Target, the flagellar protein FliJ from Betaproteobacteria: MVSQSKNVLKMLDEIATKEVELATEALASAMKVADDAQKKHDMLIEYRLGYLDNLNKSLAIGMNAEAYQNFQNFFKKLDQAIAGQQDVVATAKRQVSVHRELWQESQRKKRSYDVLITRSDKRELKVEQKKDQKMTDEYATRISRTKR

Starting binder: MTPEDLRKFLEENAEEIERLAEAAERGELSAEEFNEQILYKFAKAALKMGDLPPELREFAEKFVEEKKR

This is the structural model for those sequences.
Amino acid sequence: MVSQSKNVLKMLDEIATKEVELATEALASAMKVADDAQKKHDMLIEYRLGYLDNLNKSLAIGMNAEAYQNFQNFFKKLDQAIAGQQDVVATAKRQVSVHRELWQESQRKKRSYDVLITRSDKRELKVEQKKDQKMTDEYATRISRTKR
Amino acid sequence: MTPEDLRKFLEENAEEIERLAEAAERGELSAEEFNEQILYKFAKAALKMGDLPPELREFAEKFVEEKKR
């Protein structure tokens, strides 16, 4: 029979497998959040470049004080948005790192149970091999005794 | 909105802005009218990006409401 210890190991292995699955989903979700945050940051940067190019055109054409103030106010708010998005990206990347570490820990735990189960299987195979050899030896002895 | 979609939208704006700049250079459009068009087009682009911080969205909405096509 599989020992009570091996049944516990198999139960722990099943739990560890579930933990790996959950950690994998959490890591994938964190990575998507970081990717989306980065894409938004990149879009704001591209927008800022276009804004500056067109501000230069307005300066060349001519700009009264009110127009200049409006361009500067919009530019200031845009830079504030970019700075805020940089913080969002940084936070999201830190979460990826946290979930990567949790995922790695879940993998190490699962692997440790795989190793212990493998060792238990090898011991059972050795015991079964000795049992088979003993039965073969007993059969040969019986046949030898009956020929008489 | 994807970055490719934004890029195409900004390129379309740039083409329109070049036409307006040429008209302003010929005197067919005042500098004030040109500047208002630039702010309007950038406000529209900002709103089209979506998911904007409230301060930037509110500022952009102001120019879209004032300029209405």

All structures and binding outcomes here are computer predictions, not measurements.

## Step 1: Pro3

Problem: How would changing the binder's Pro3 to Arg alter its engagement with the target?

Solution: It is predicted to strengthen engagement. In the first helix, proline only rests against target Met43. Arginine keeps that contact and forms salt bridges with target Asp42 and Glu46, which probably outweigh the packing lost at target Tyr47 and Ala67. This variant becomes the working design.

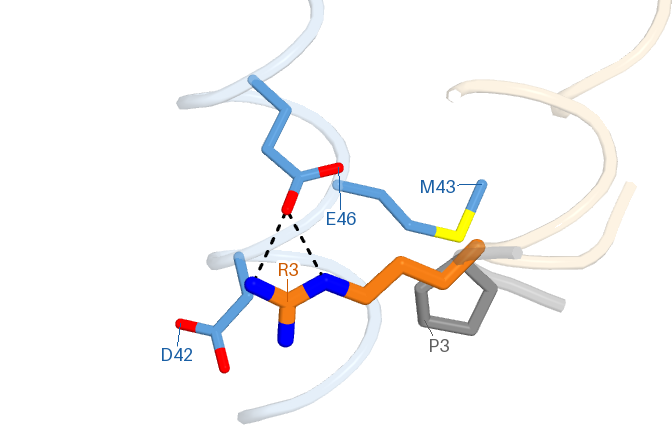
Pro3 to Arg, with the old side chain gray, the new one orange, and target Asp42, Met43 and Glu46 blue. Here and below, any dashes link polar atoms that lie close in one sampled model; the text counts only contacts that most of the models share.

## Step 2: Asn13, Leu39, Gly50, Phe59

Problem: After Asn13 to Arg, Leu39 to Gln, Gly50 to Lys and Phe59 to Met, how well does the binder bind?

Solution: Probably far less well, with no reliable pose predicted. Leu39 and Phe59 ordinarily meet target Phe71 and Phe74, respectively, and the loop backbone at Gly50 hydrogen-bonds to target Lys40. Disturbing any of these could be responsible.

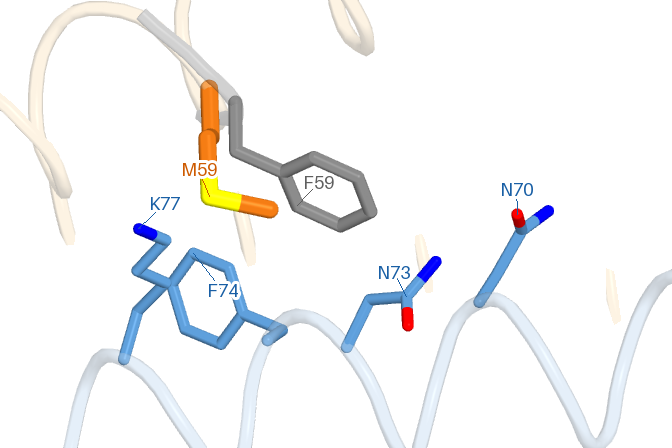
Phe59 to Met beside target Asn70, Asn73, Phe74 and Lys77.

## Step 3: Ala31

Problem: How would Ala31 to Lys change the interaction with the target?

Solution: It is expected to strengthen it. In the second helix, alanine only grazes target Ile61 and Gly62. Lysine lies against Ile61, probably using the hydrocarbon part of its long side chain. Lys31 joins the working design.

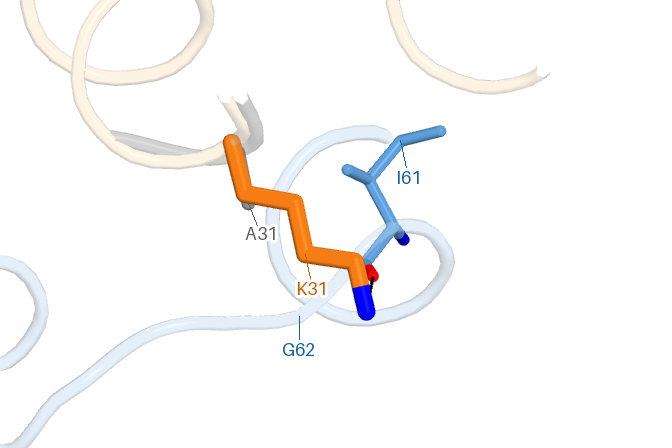
Ala31 to Lys beside target Ile61 and Gly62.

## Step 4: Glu25

Problem: True or false: Glu25 to Arg would cost the binder some of its binding.

Solution: False; predicted binding stays about the same. Glutamate, in the first helix, leans on target Ile61, while arginine only brushes it. Charge seems to matter little beside this nonpolar residue. The working design keeps Glu25.

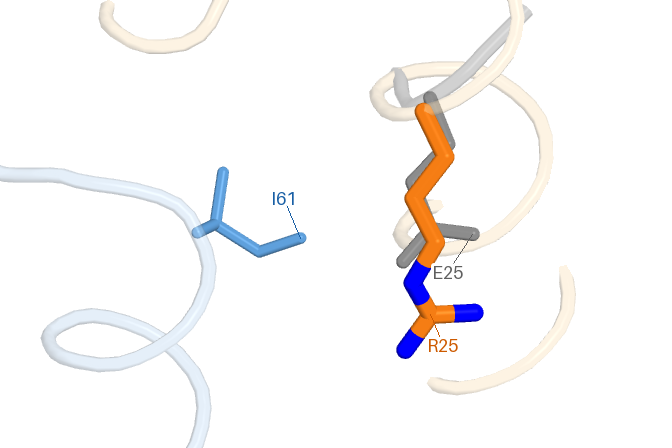
Glu25 to Arg beside target Ile61.

## Step 5: Glu25, Ala43, Ala60, Phe63

Problem: Is combining Glu25 to Val, Ala43 to Phe, Ala60 to Asp and Phe63 to His harmful or helpful?

Solution: Very harmful, apparently: no dependable complex is predicted. Both alanines sit near target Phe74, where bulk or charge may fit poorly, and Phe63 normally touches target Asn70. The individual effects cannot be separated here.

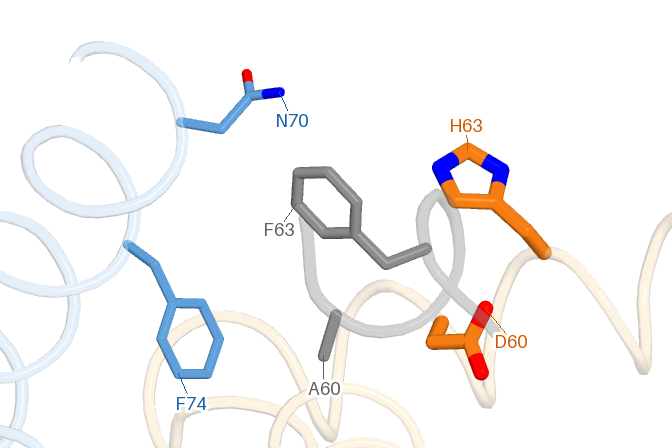
Phe63 to His and Ala60 to Asp, overlaid on the earlier pose, with target Asn70 and Phe74.

## Step 6: Phe34

Problem: How would Phe34 to Ser change the binder's engagement with the target?

Solution: It greatly weakens predicted engagement. This second-helix ring covers target Ser58 and Ile61, whereas small, polar serine hardly reaches Ile61. Farther away, binder Met49 loses its packing on target Met43 and Leu44, and binder Asp51 its salt bridge to target Lys40, suggesting a wider shift.

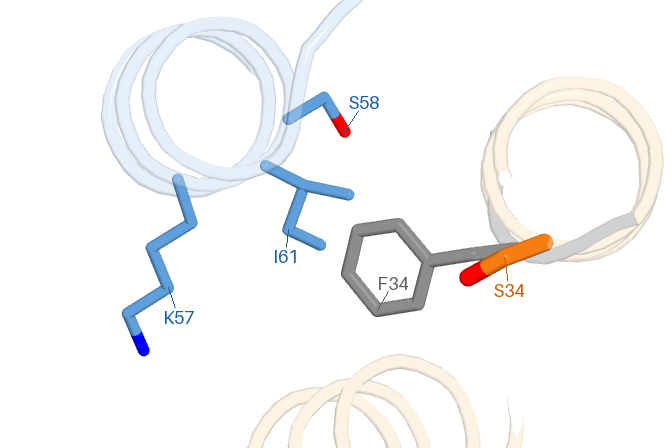
Phe34 to Ser beside target Lys57, Ser58 and Ile61.

## Step 7: Leu56

Problem: After Leu56 to Val, how well does the binder bind?

Solution: Probably far less well; the prediction settles on no clear pose. Leucine in the third helix nestles against target Phe74, Lys77 and Leu78. Valine is also nonpolar, but probably too short to fill that space.

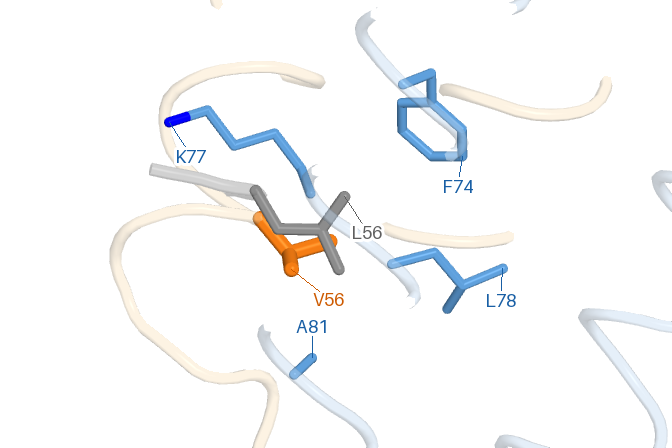
Leu56 to Val beside target Phe74, Lys77, Leu78 and Ala81.

## Step 8: Asn35

Problem: How would Asn35 to Thr change the interaction?

Solution: It would weaken it sharply in the prediction, leaving the pose uncertain. Asparagine in the second helix hydrogen-bonds to target Ser58 and the backbone of target Gly62. Threonine's shorter reach probably cannot supply both bonds.

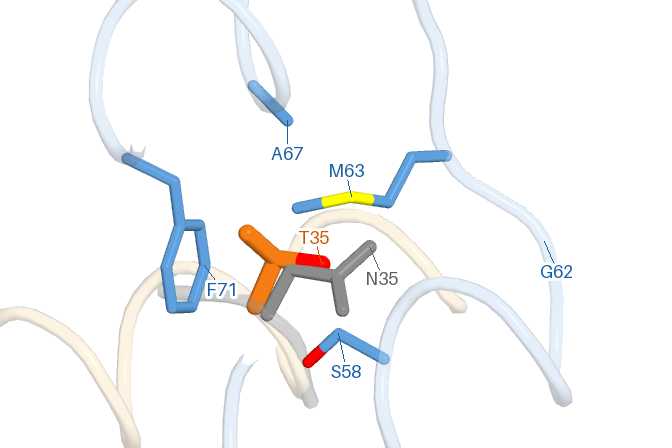
Asn35 to Thr beside target Ser58, Gly62 and Phe71.

## Step 9: Phe34

Problem: True or false: Phe34 to Trp would cost the binder some of its binding.

Solution: True, much predicted binding is lost. Tryptophan still meets target Ser58 and Ile61. Binder Asn13 gains a hydrogen bond to target Asn54, while binder Met49 leaves target Leu44. These contacts do not explain so large a loss, but with serine also faring badly, the site seems to favor phenylalanine's size.

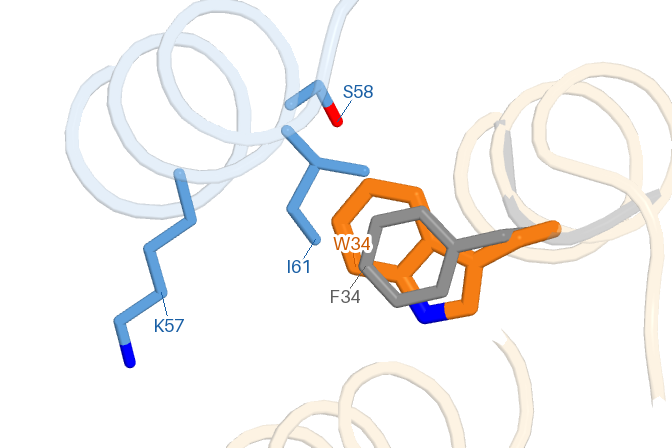
Phe34 to Trp beside target Lys57, Ser58 and Ile61.

## Step 10: Glu32

Problem: Is Glu32 to Leu harmful or helpful?

Solution: Very harmful, by prediction, with no trustworthy pose. This second-helix glutamate only skims target Asn64, so its contacts leave the result unexplained.

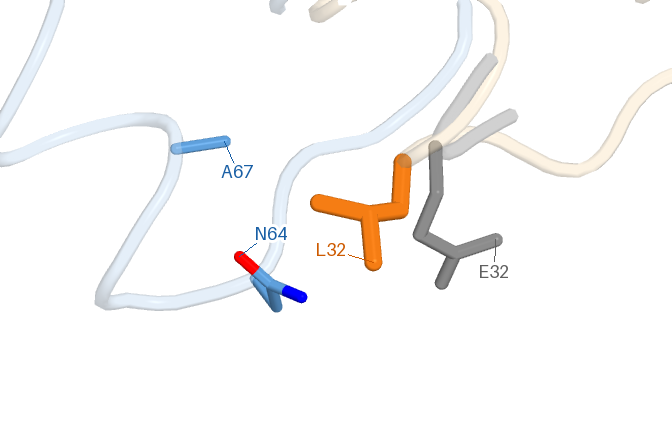
Glu32 to Leu, overlaid on the earlier pose, with target Asn64 and Ala67.

## Step 11: Leu10, Phe34, Lys44, Glu55

Problem: How would Leu10 to Ala, Phe34 to Ala, Lys44 to Ile and Glu55 to Asp change engagement?

Solution: Predicted engagement falls steeply, and no firm pose emerges. Removing the ring that covers target Ser58 and Ile61 is a plausible cause, given step 6, but is not isolated. The other three positions have little steady target contact.

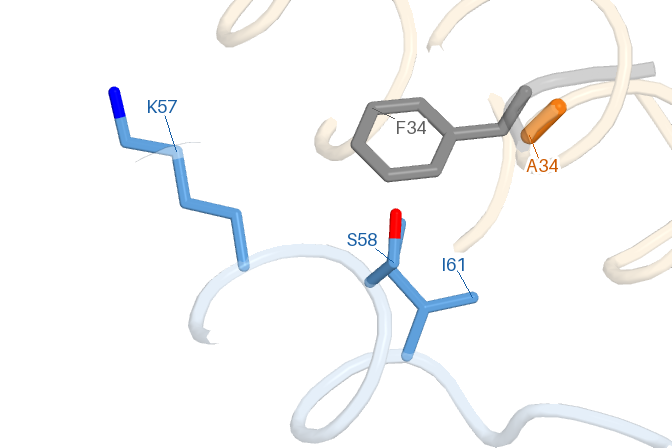
Phe34 to Ala beside target Lys57, Ser58 and Ile61.

## Step 12: Thr2, Leu6, Asn13, Glu55

Problem: After Thr2 to Ile, Leu6 to Trp, Asn13 to Glu and Glu55 to Trp, how well does the binder bind?

Solution: Probably far less well; its modelled placement is unreliable. Only Leu6 has substantial contacts, with target Met43, Glu46 and Tyr47. Tryptophan may crowd them, though the other substitutions could contribute.

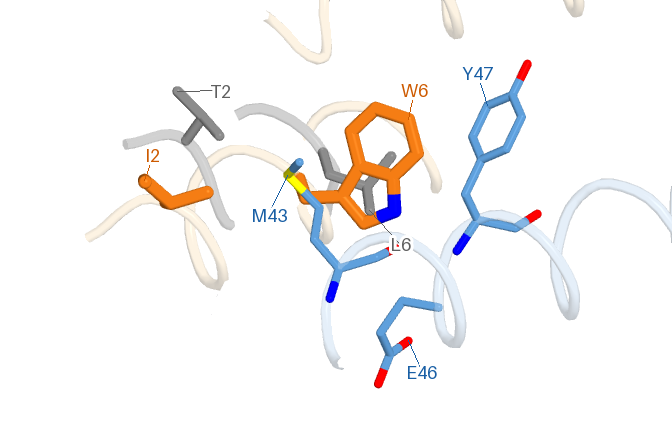
Leu6 to Trp and Thr2 to Ile beside target Met43, Glu46 and Tyr47.

## Step 13: Arg3, Lys31, Phe42, Phe59

Problem: How would Arg3 to Leu, Lys31 to Glu, Phe42 to Asn and Phe59 to Ala change the interaction?

Solution: It is predicted to weaken drastically, with no convincing complex. Both earlier gains are replaced, including the salt bridge to target Glu46. The rings at binder positions 42 and 59, which meet target Tyr47 and Phe74 respectively, also go. No single loss can be blamed.

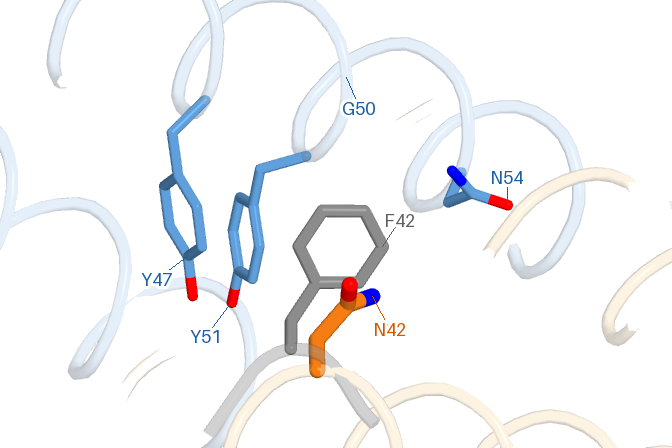
Phe42 to Asn, overlaid on the earlier pose, with target Tyr47, Gly50, Tyr51 and Asn54.

## Step 14: Glu25

Problem: True or false: Glu25 to Val would cost the binder some of its binding.

Solution: True, predicted binding drops. Valine only glances off target Ile61, but so did arginine, without penalty. The difference may be that valine, branched near the backbone, suits a helix less well.

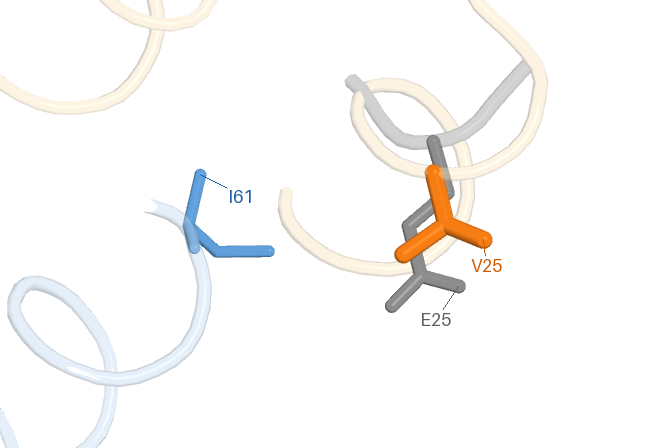
Glu25 to Val beside target Ile61.

## Step 15: Leu56

Problem: Is Leu56 to His harmful or helpful?

Solution: Very harmful, apparently, as the predicted pose becomes doubtful. A polar ring replaces the leucine against target Phe74, Lys77 and Leu78. Together with valine's result, this suggests the site needs both leucine's shape and its nonpolar surface.

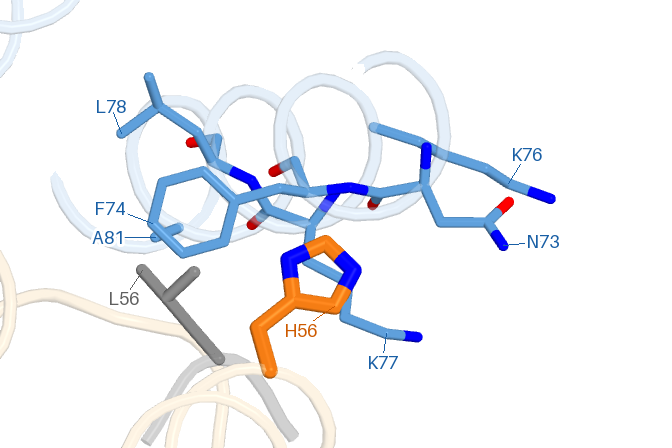
Leu56 to His, overlaid on the earlier pose, with target Phe74, Lys77 and Leu78.

## Step 16: Ala14

Problem: How would Ala14 to Met change engagement?

Solution: It is computed to weaken engagement greatly. In the first helix, alanine scarcely reaches target Lys57, whereas methionine presses against it, and binder Ile17 now does too. The added contacts do not explain the loss; more contact need not mean better fit.

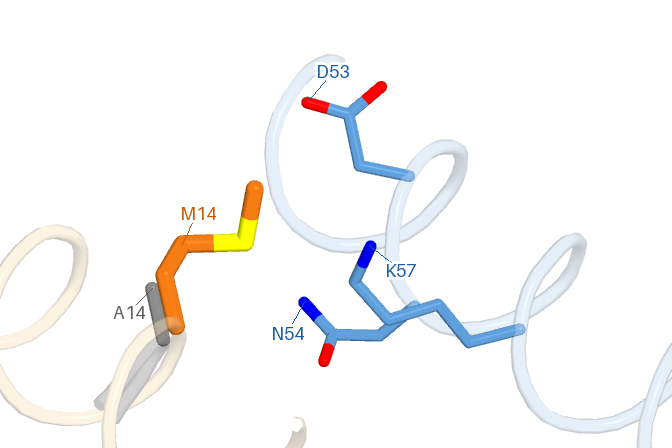
Ala14 to Met beside target Asp53, Asn54 and Lys57.

## Step 17: Leu6, Glu25, Leu39, Leu56

Problem: After Leu6 to Ala, Glu25 to Arg, Leu39 to Phe and Leu56 to Val, how well does the binder bind?

Solution: Probably far less well, with no stable placement predicted. Val56 alone was enough for this in step 7. Ala6 also offers less surface to target Met43, and Phe39 may crowd target Tyr51 and Phe71.

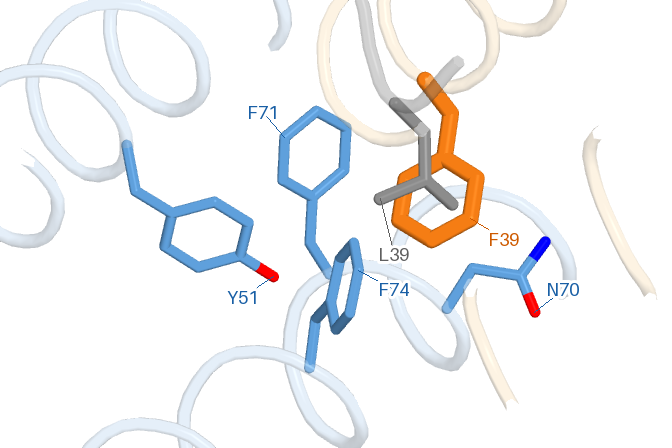
Leu39 to Phe beside target Tyr51, Asn70, Phe71 and Phe74.

## Step 18: Glu25, Phe42, Met49, Glu55

Problem: How would Glu25 to Arg, Phe42 to Asp, Met49 to Ile and Glu55 to Asp change the interaction?

Solution: They are predicted to strengthen it. In the second helix, Asp42 gives up the ring's packing on target Tyr47 and Gly50, keeps the backbone hydrogen bond to Tyr47 and contact with target Tyr51, and gains a hydrogen bond to target Asn54. Ile49 retains target Leu44 and Tyr47 but loses Met43. Arg25 rests on target Ile61, and Asp55 remains peripheral. Binder Leu10 and Ala45 now meet Tyr47, replacing binder Leu6 there. The new hydrogen bond may help, but the credit belongs to the group, and all four enter the working design.

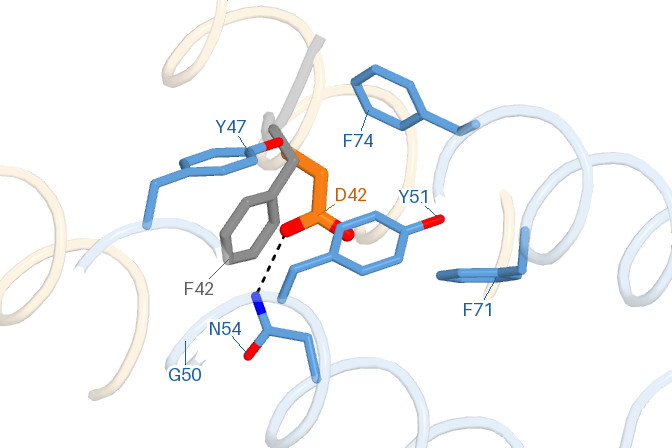
Phe42 to Asp beside target Tyr47, Gly50, Tyr51 and Asn54.

## What FliJ wants from a binder

The best design carries the substitutions of steps 1, 3 and 18, and is predicted to bind far better than the starting binder: MTREDLRKFLEENAEEIERLAEAARRGELSKEEFNEQILYKDAKAALKIGDLPPDLREFAEKFVEEKKR

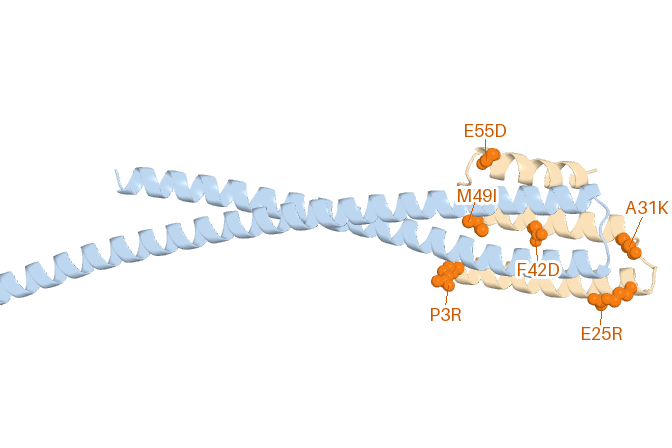
The final complex, with the target pale blue, the binder pale orange and the substituted side chains as orange spheres.

The predictions favor arginine at binder position 3, facing target Asp42 and Glu46, and lysine at 31, reaching target Ile61. They favor keeping Phe34 against target Ser58 and Ile61, Asn35 for its hydrogen bonds, and Leu56 against target Phe74 and Leu78.

Other contacts are not tested singly. Binder Leu39 and Phe59 cover target Phe71 and Phe74, and binder Glu18 and Asp51 pair with target Lys57 and Lys40. Position 42 accepts a small hydrogen-bonding side chain, aspartate, at least alongside its companion substitutions.

The predictions disfavor resizing the side chains at binder positions 34 and 56 or shortening the one at 35. They also disfavor methionine at 14, valine at 25 and leucine at 32, so even the edges of this interface are no place to add nonpolar side chains freely.